User: The target is a phage tail protein.

Target sequence: MGDDTLSIRHWLYKVTGIPTESLAIPKDFERPMWFAEEPIRLPEPCRPDAYREKVTLNIILLAKDAVQLKSVVRAVRQDLADRGWVLPLFNEERQQVGYLRECRPTFGKPDGLDQTMELKCMVYIPYTPIEYDPLLEFYSRYDPVLRKGGTIE

Starting minibinder sequence: HRPLTLRERIERQRRRLEEAPPEELEEIRAEIDFAIWLAREEPEPGSPGARAAEAFYRDPELDALPPTSEAFRERMRELADALLRGLAADE

Co-folded model of the target and the binder:
Amino acid sequence: MGDDTLSIRHWLYKVTGIPTESLAIPKDFERPMWFAEEPIRLPEPCRPDAYREKVTLNIILLAKDAVQLKSVVRAVRQDLADRGWVLPLFNEERQQVGYLRECRPTFGKPDGLDQTMELKCMVYIPYTPIEYDPLLEFYSRYDPVLRKGGTIE
Amino acid sequence: HRPLTLRERIERQRRRLEEAPPEELEEIRAEIDFAIWLAREEPEPGSPGARAAEAFYRDPELDALPPTSEAFRERMRELADALLRGLAADE
């Protein structure tokens, strides 16, 4: 199973040289630092043999000065664009096991030297095939008798 | 089951690198980068291993080369060999 949080923390460090903390800001933290909240993960069906997980990670850059803040924001945007909005997804065994896709950063208005970033990504997860009949699902959608009972109903 | 050391992980990737098809080279680089990052506090700062790891991790030539090219493989091989030598010297 891929570790989306660990993979994103690595990416931020690779691009910026700035480490990430999570759960709570350390009592003795030093700028610069990223702080990442617990991600929100929303599973959605997308295919018969896979689903996607919308991962939303709210992150704060605690910059040491305004020059660094602007430079980091630019570097993050540029790197993600250069990667085609895709990041490698690693597991705990340090193997690449997939991708974080459609990665979209949204930067909020900075508060002094604190810059918020919302990062949204998609992870496509295969699952044990569920035996279902796509044709039956198709017919129920286009069968006027069943839909009439139902849409109709 | 114990976790592999950084040197053991680099050795595995170095062996993989010799026979990997071109489309796997970027994955090999990414896995080495990730392994270096996770183990970044293990080497003594300034040690031969730490310096060689930073050299791999920050190499501008790997960033500039097409990741499916033989030049990319050759550069990665050079850097990975230097990293293994540095890690061995730390021991």
């Amino acid at each position: 199973m891929g570790d989306d949080t660990l993979s994103i923390r690595h990416w931020l460090y690779k691009v910026t040289g700035i480490p990430t903390e999570s759960l709570a800001i350390p009592k003795d933290f030093e700028r610069p630092m990223w702080f990442a909240e617990e991600p929100i993960r929303l599973p959605e069906p997308c295919r018969p043999d896979a689903y996607r997980e919308k991962v939303t990670l709210n992150i704060i850059l605690l910059a040491k000065d305004a020059v660094q803040l602007k430079s980091v924001v630019r570097a993050v945007r540029q790197d993600l664009a250069d990667r085609g909005w895709v990041l490698p997804l690693f597991n705990e065994e340090r193997q690449q096991v997939g991708y974080l896709r459609e990665c979209r950063p949204t930067f909020g208005k900075p508060d002094g030297l604190d810059q918020t970033m919302e990062l949204k990504c998609m992870v496509y997860i295969p699952y044990t095939p569920i035996e279902y009949d796509p044709l039956l699902e198709f017919y129920s959608r286009y069968d006027p008798v069943l839909r009439k009972g139902g849409t109709i109903e | 089951h114990r976790p592999l050391t950084l040197r053991e992980r680099i050795e595995r990737q170095r062996r993989r690198l010799e026979e990997a098809p071109p489309e796997e080279l970027e994955e090999i680089r990414a896995e080495i980068d990730f392994a270096i990052w996770l183990a970044r506090e293990e080497p003594e700062p300034g040690s031969p291993g730490a310096r060689a790891a930073e050299a791999f991790y920050r190499d501008p030539e790997l960033d500039a080369l097409p990741p499916t090219s033989e030049a990319f493989r050759e550069r990665m091989r050079e850097l990975a060999d230097a990293l293994l030598r540095g890690l061995a010297a730390d021991e």

Advisor: All structures and binding effects here are predictions from modelled interfaces, not measurements.

User: What happens when binder Glu31 is changed to Asp?

Advisor: Predicted affinity is far lower than for the start. Glu31, on helix 2, lies against target Gln95 and Gln96 and hydrogen bonds to the Gln96 backbone. The variant has no reliable binding pose. Asp keeps the charge but is a carbon shorter, so it may fail to reach that backbone.

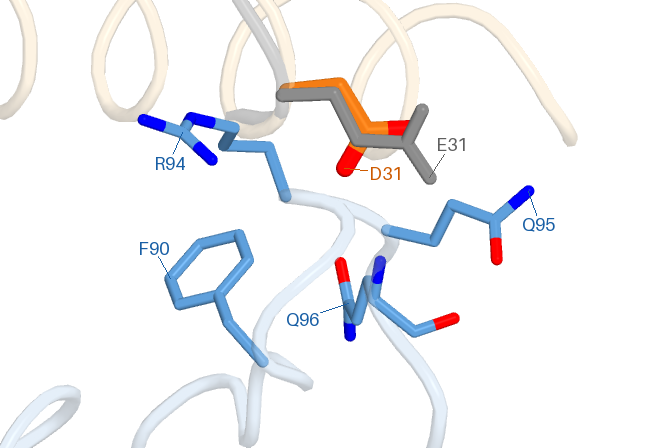
Binder Glu31 (gray) to Asp (orange), overlaid on the starting pose, with target Phe90, Arg94, Gln95 and Gln96 in blue. The close-ups each come from a single predicted structure, whose polar contacts are dashed; the text follows the consensus of the predictions, so the two can differ.

User: And binder Leu38 to Asn, further along that helix?

Advisor: This also gives much lower predicted affinity. Leu38 touches target Leu6 and Arg94, and with Asn the binder's placement becomes uncertain. A polar amide is probably a poor partner for the target's leucine and the hydrocarbon stretch of its arginine.

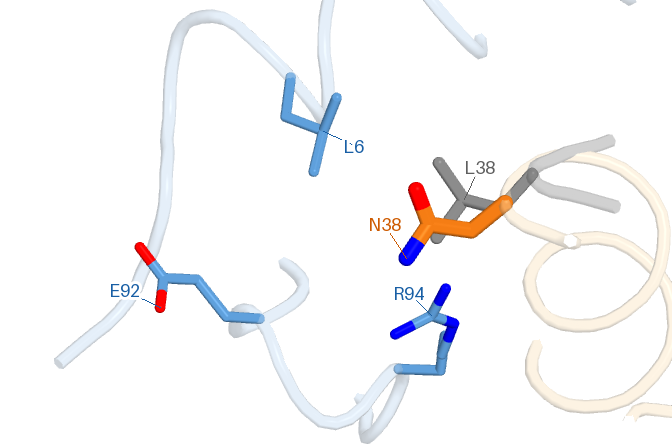
Leu38 to Asn on the starting pose, with target Leu6, Glu92 and Arg94.

User: What about Glu70 to Pro in binder helix 5?

Advisor: Predicted affinity is higher, and this variant becomes the current lead. Neither residue makes a steady target contact, and binder Arg40 stops touching target Tyr13, so the contacts do not explain the gain.

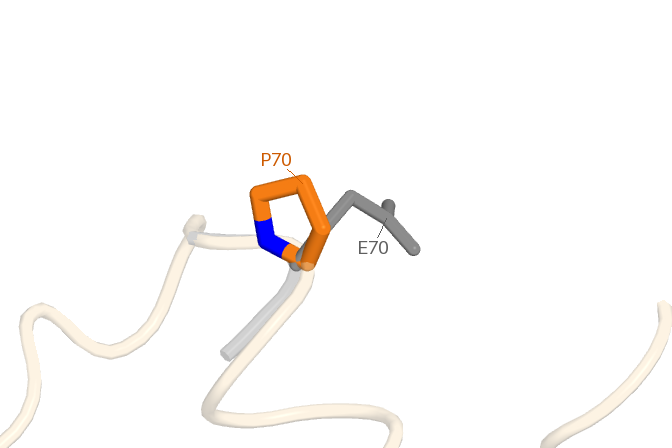
Glu70 to Pro, with no target residue near enough to draw.

User: With Pro70 in place, how does binder Trp37 to Thr fare?

Advisor: Its predicted affinity falls far below the current lead's. From helix 2, Trp37 spreads across target Leu6, Arg9, His10 and Tyr13. The variant cannot be placed with confidence, plausibly because small, branched Thr covers little of this helical surface compared with a broad indole ring.

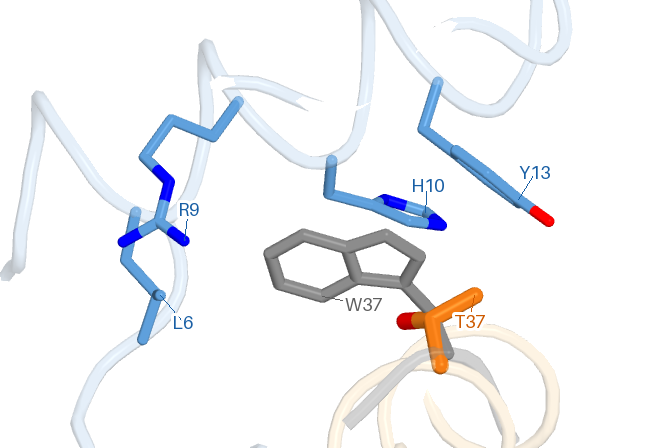
Trp37 to Thr on the earlier pose, with target Leu6, Arg9, His10 and Tyr13.

User: What does Tyr57 to Leu do in binder helix 3?

Advisor: It lowers predicted affinity sharply. Tyr57 rests against target His10, Tyr13 and Lys14, hydrogen bonding to His10 and, through its own backbone, to Lys14. Leu has neither the ring nor the hydroxyl, which may be why no dependable pose emerges.

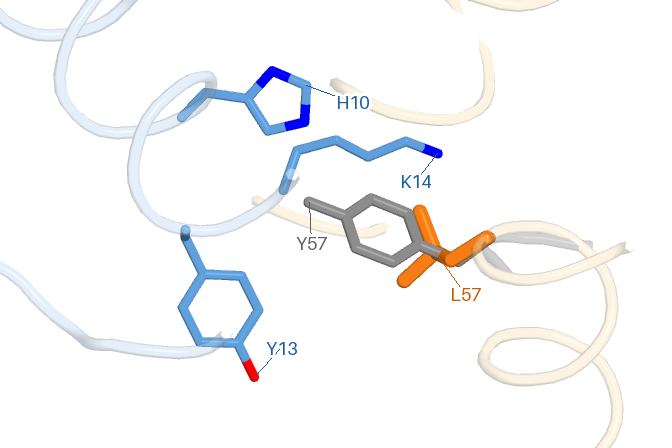
Tyr57 to Leu on the earlier pose, with target His10, Tyr13 and Lys14.

User: Suppose the binder takes Ala30 to Gly, Asp33 to Asn and Arg58 to Trp together?

Advisor: Predicted affinity is much lower. In the current lead, Ala30 touches target Phe90, Asp33 forms a salt bridge with target Lys14, and Arg58 hydrogen bonds to that lysine's backbone. The variant's pose is uncertain. Gly could loosen helix 2, Asn removes a charge, and Trp replaces a flexible donor with a bulky ring, but their effects cannot be separated here.

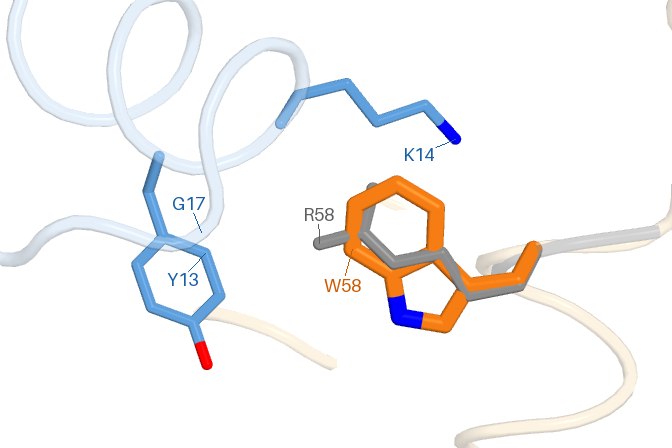
Arg58 to Trp on the earlier pose, with target Tyr13, Lys14 and Gly17.

User: How about binder Phe34 to Val?

Advisor: The variant has far lower predicted affinity. Phe34, on helix 2, spans target Leu6 and His10 in a helix, Phe90 in a strand and Arg94 in a loop. Val is probably too small to bridge them, and no convincing complex results.

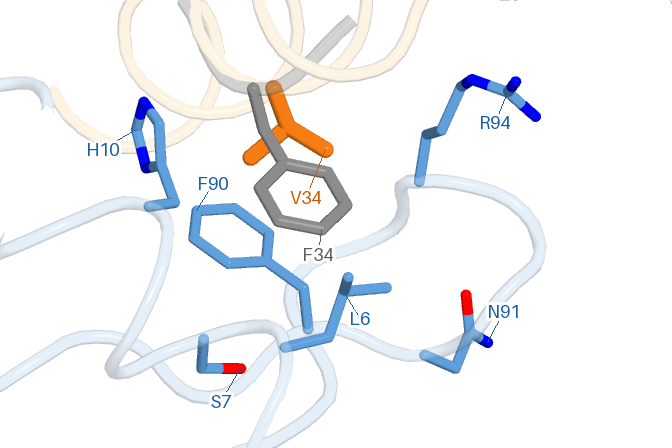
Phe34 to Val on the earlier pose, with target residues including Leu6, His10, Phe90 and Arg94.

User: And Phe34 to Arg at the same position?

Advisor: Again predicted affinity is far lower, with no trustworthy pose. Arg has length, but it would bring positive charge into a partly hydrophobic site beside target Arg94. Both mutations suggest that the site favors a large nonpolar ring.

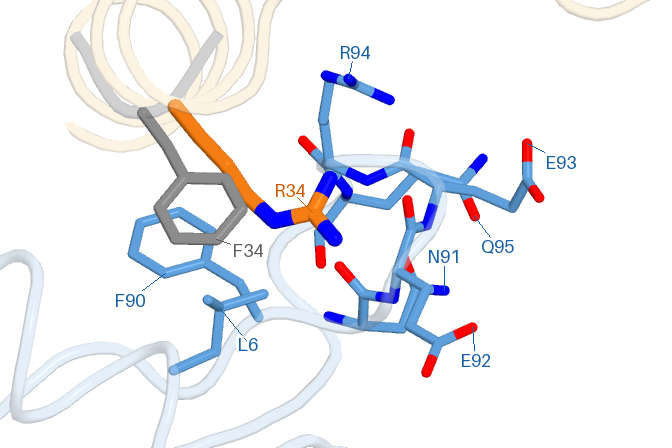
Phe34 to Arg on the earlier pose, with target Leu6 and Phe90 through Gln95.

User: What comes of binder Glu31 to Ser?

Advisor: A large drop in predicted affinity follows, and the binding geometry is unresolved. Ser can hydrogen bond, but it lacks Glu's charge and probably the reach to meet target Gln95 and Gln96.

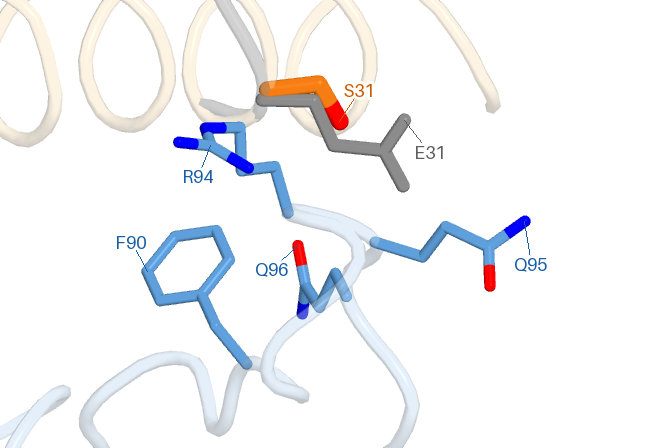
Glu31 to Ser on the earlier pose, with target Phe90, Arg94, Gln95 and Gln96.

User: What about binder Arg58 to Leu by itself?

Advisor: This helix 3 mutation leaves predicted affinity much lower. Leu's side chain cannot replace Arg's hydrogen bond to the target Lys14 backbone, and the variant has no clear placement. That suggests a long donor matters here, and its loss may also have hurt the variant containing Trp58.

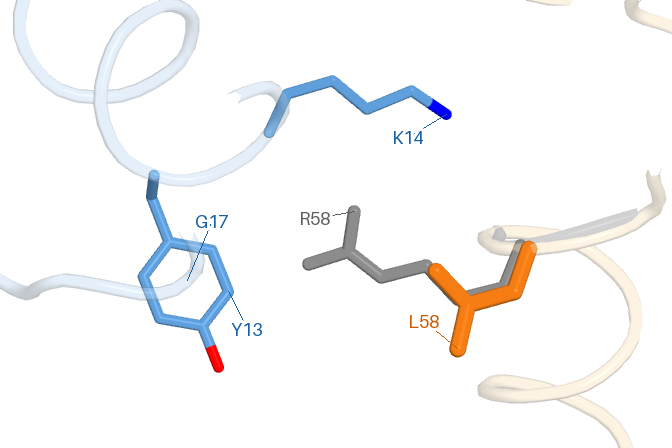
Arg58 to Leu on the earlier pose, with target Tyr13, Lys14 and Gly17.

User: How does Glu27 to Gln in binder helix 2 compare?

Advisor: Predicted affinity is higher, so the current lead now carries Gln27 and Pro70. Both Glu and Gln lie against target Gln96. A neutral amide may be easier to shield from water there, though the unchanged contact offers no clear explanation.

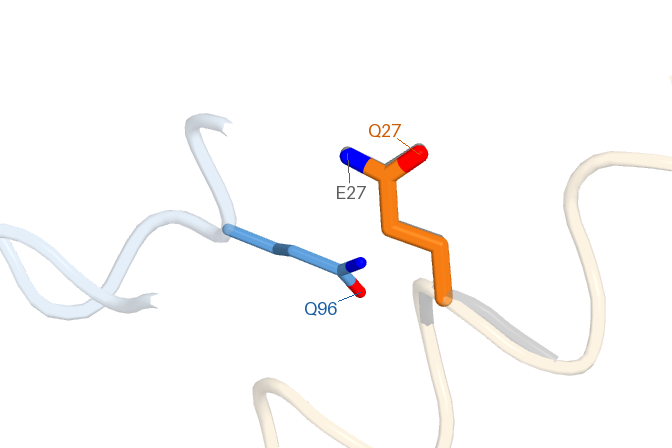
Glu27 to Gln, with target Gln96.

User: And binder Ala30 to Arg, a turn along?

Advisor: Against the current lead, predicted affinity is far lower. Ala30's methyl group meets target Phe90, whereas the Arg variant has no reliable pose. The space may be too tight for a long, charged side chain.

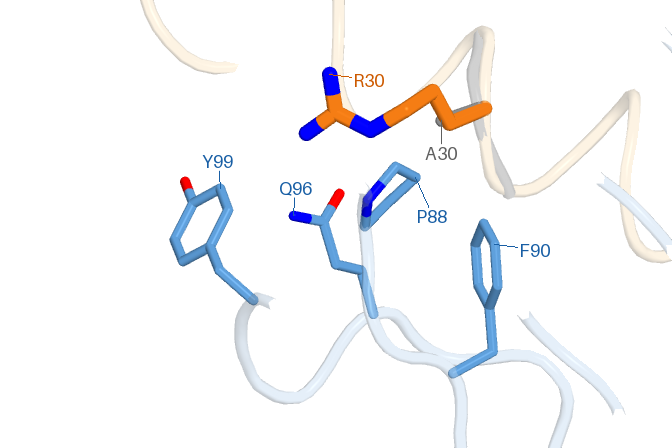
Ala30 to Arg on the earlier pose, with target Pro88, Phe90, Gln96 and Tyr99.

User: What does binder Glu31 to Gln give?

Advisor: Much lower predicted affinity. Gln still touches target Gln95 and hydrogen bonds to the Gln96 backbone, even adding a bond to the target Arg94 backbone, but it no longer nestles against Gln96. Elsewhere, binder Arg9 loses its bond to the target Glu93 backbone, binder Ala30 leaves target Phe90, and binder Leu38 leaves target Leu6. Taken with Asp and Ser, this suggests that position 31 needs both Glu's length and its charge.

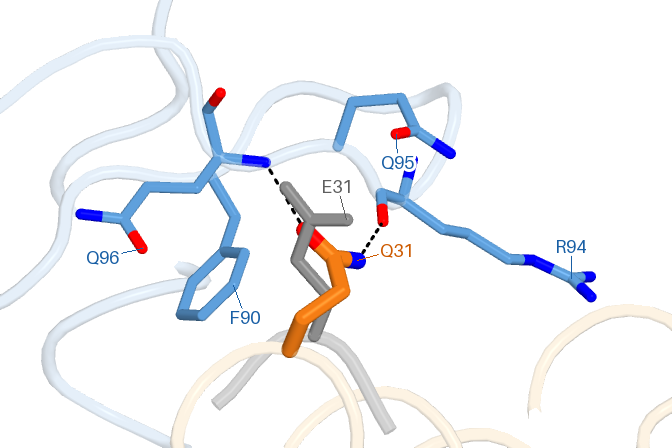
Glu31 to Gln, with target Phe90, Arg94, Gln95 and Gln96.

User: What if the binder combines Leu6 to Tyr, Arg9 to Phe and Pro70 to Glu?

Advisor: The combination has higher predicted affinity and becomes the current lead. On helix 1, binder Arg9 touches target Arg94, putting like charges close together. Phe keeps that contact without the repulsion, though it gives up the bond to the target Glu93 backbone. Binder Tyr6 just grazes Arg94, where Leu had no steady contact, and position 70 still has none.

Meanwhile, the backbone of binder Leu4 gains a hydrogen bond to target Arg94, and binder Leu38 loses contact with that arginine. Relief of repulsion is a plausible reason for the gain, but no variant isolates it.

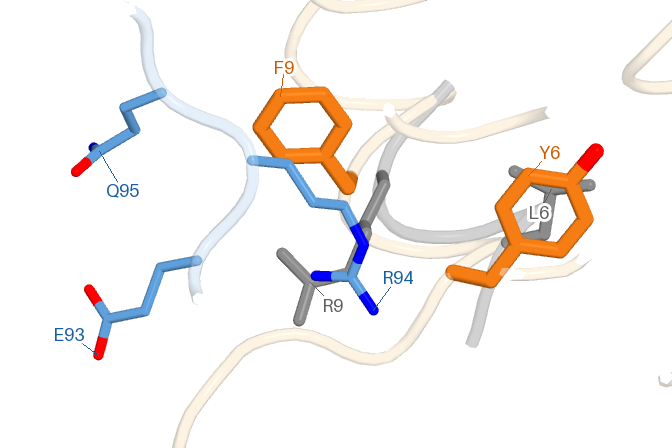
Arg9 to Phe and Leu6 to Tyr, with target Glu93, Arg94 and Gln95.

User: How does binder Tyr57 to Leu fare in this background?

Advisor: Predicted affinity is again far lower. This time there is a modelled pose, in which Leu touches target Tyr13 and Lys14 but loses all contact with His10 and the backbone hydrogen bond to Lys14. Binder Leu4 also loses its bond to target Arg94, and binder Gln27 and Glu31 no longer rest against target Gln96. Tyr57 may therefore help seat the whole binder.

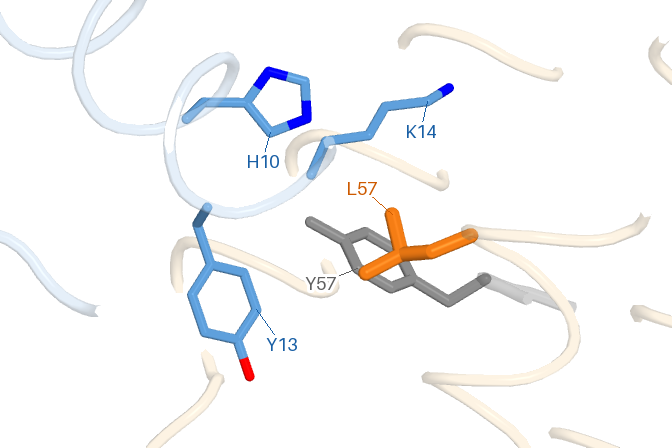
Tyr57 to Leu, with target His10, Tyr13 and Lys14.

User: Which design is best overall?

Advisor: It is the variant carrying Leu6 to Tyr, Arg9 to Phe and Glu27 to Gln, with position 70 back at its original Glu. Its predicted affinity is far higher than the start's, and its interface is modelled with confidence.

Final sequence: HRPLTYREFIERQRRRLEEAPPEELEQIRAEIDFAIWLAREEPEPGSPGARAAEAFYRDPELDALPPTSEAFRERMRELADALLRGLAADE

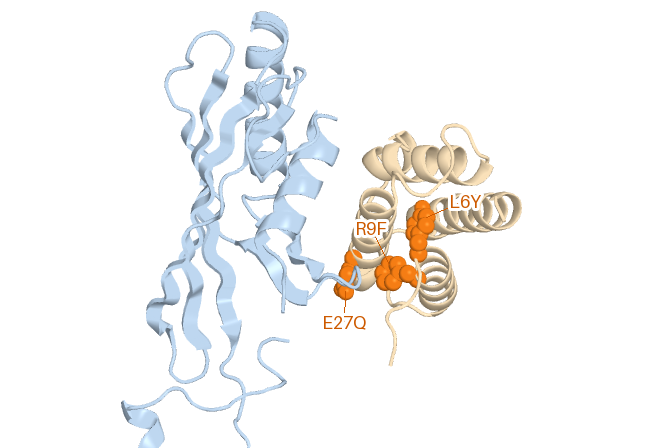
The final complex, with the target pale blue, the binder pale orange and side chains that differ from the start as orange spheres.

User: What does this target want from a binder?

Advisor: The predictions favor an aromatic core on the binder: Phe34 bridging the target's helix, strand and loop, Trp37 covering the helical surface, and Tyr57 hydrogen bonding to target His10. Beside these, they favor small Ala30 against target Phe90 and hydrophobic Leu38 against target Leu6.

Among the binder's polar residues, they favor Glu31 reaching the target Gln96 backbone, Arg58 reaching the target Lys14 backbone, and neutral Gln at position 27. Binder Asp33 paired with target Lys14, and binder Phe9 against target Arg94, also appear suitable, although both positions change only alongside others.

The predictions argue against shrinking the core aromatics, putting Arg at binder position 30 or 34, placing a polar amide at 38, removing the donor at 58, and shortening or neutralizing Glu31.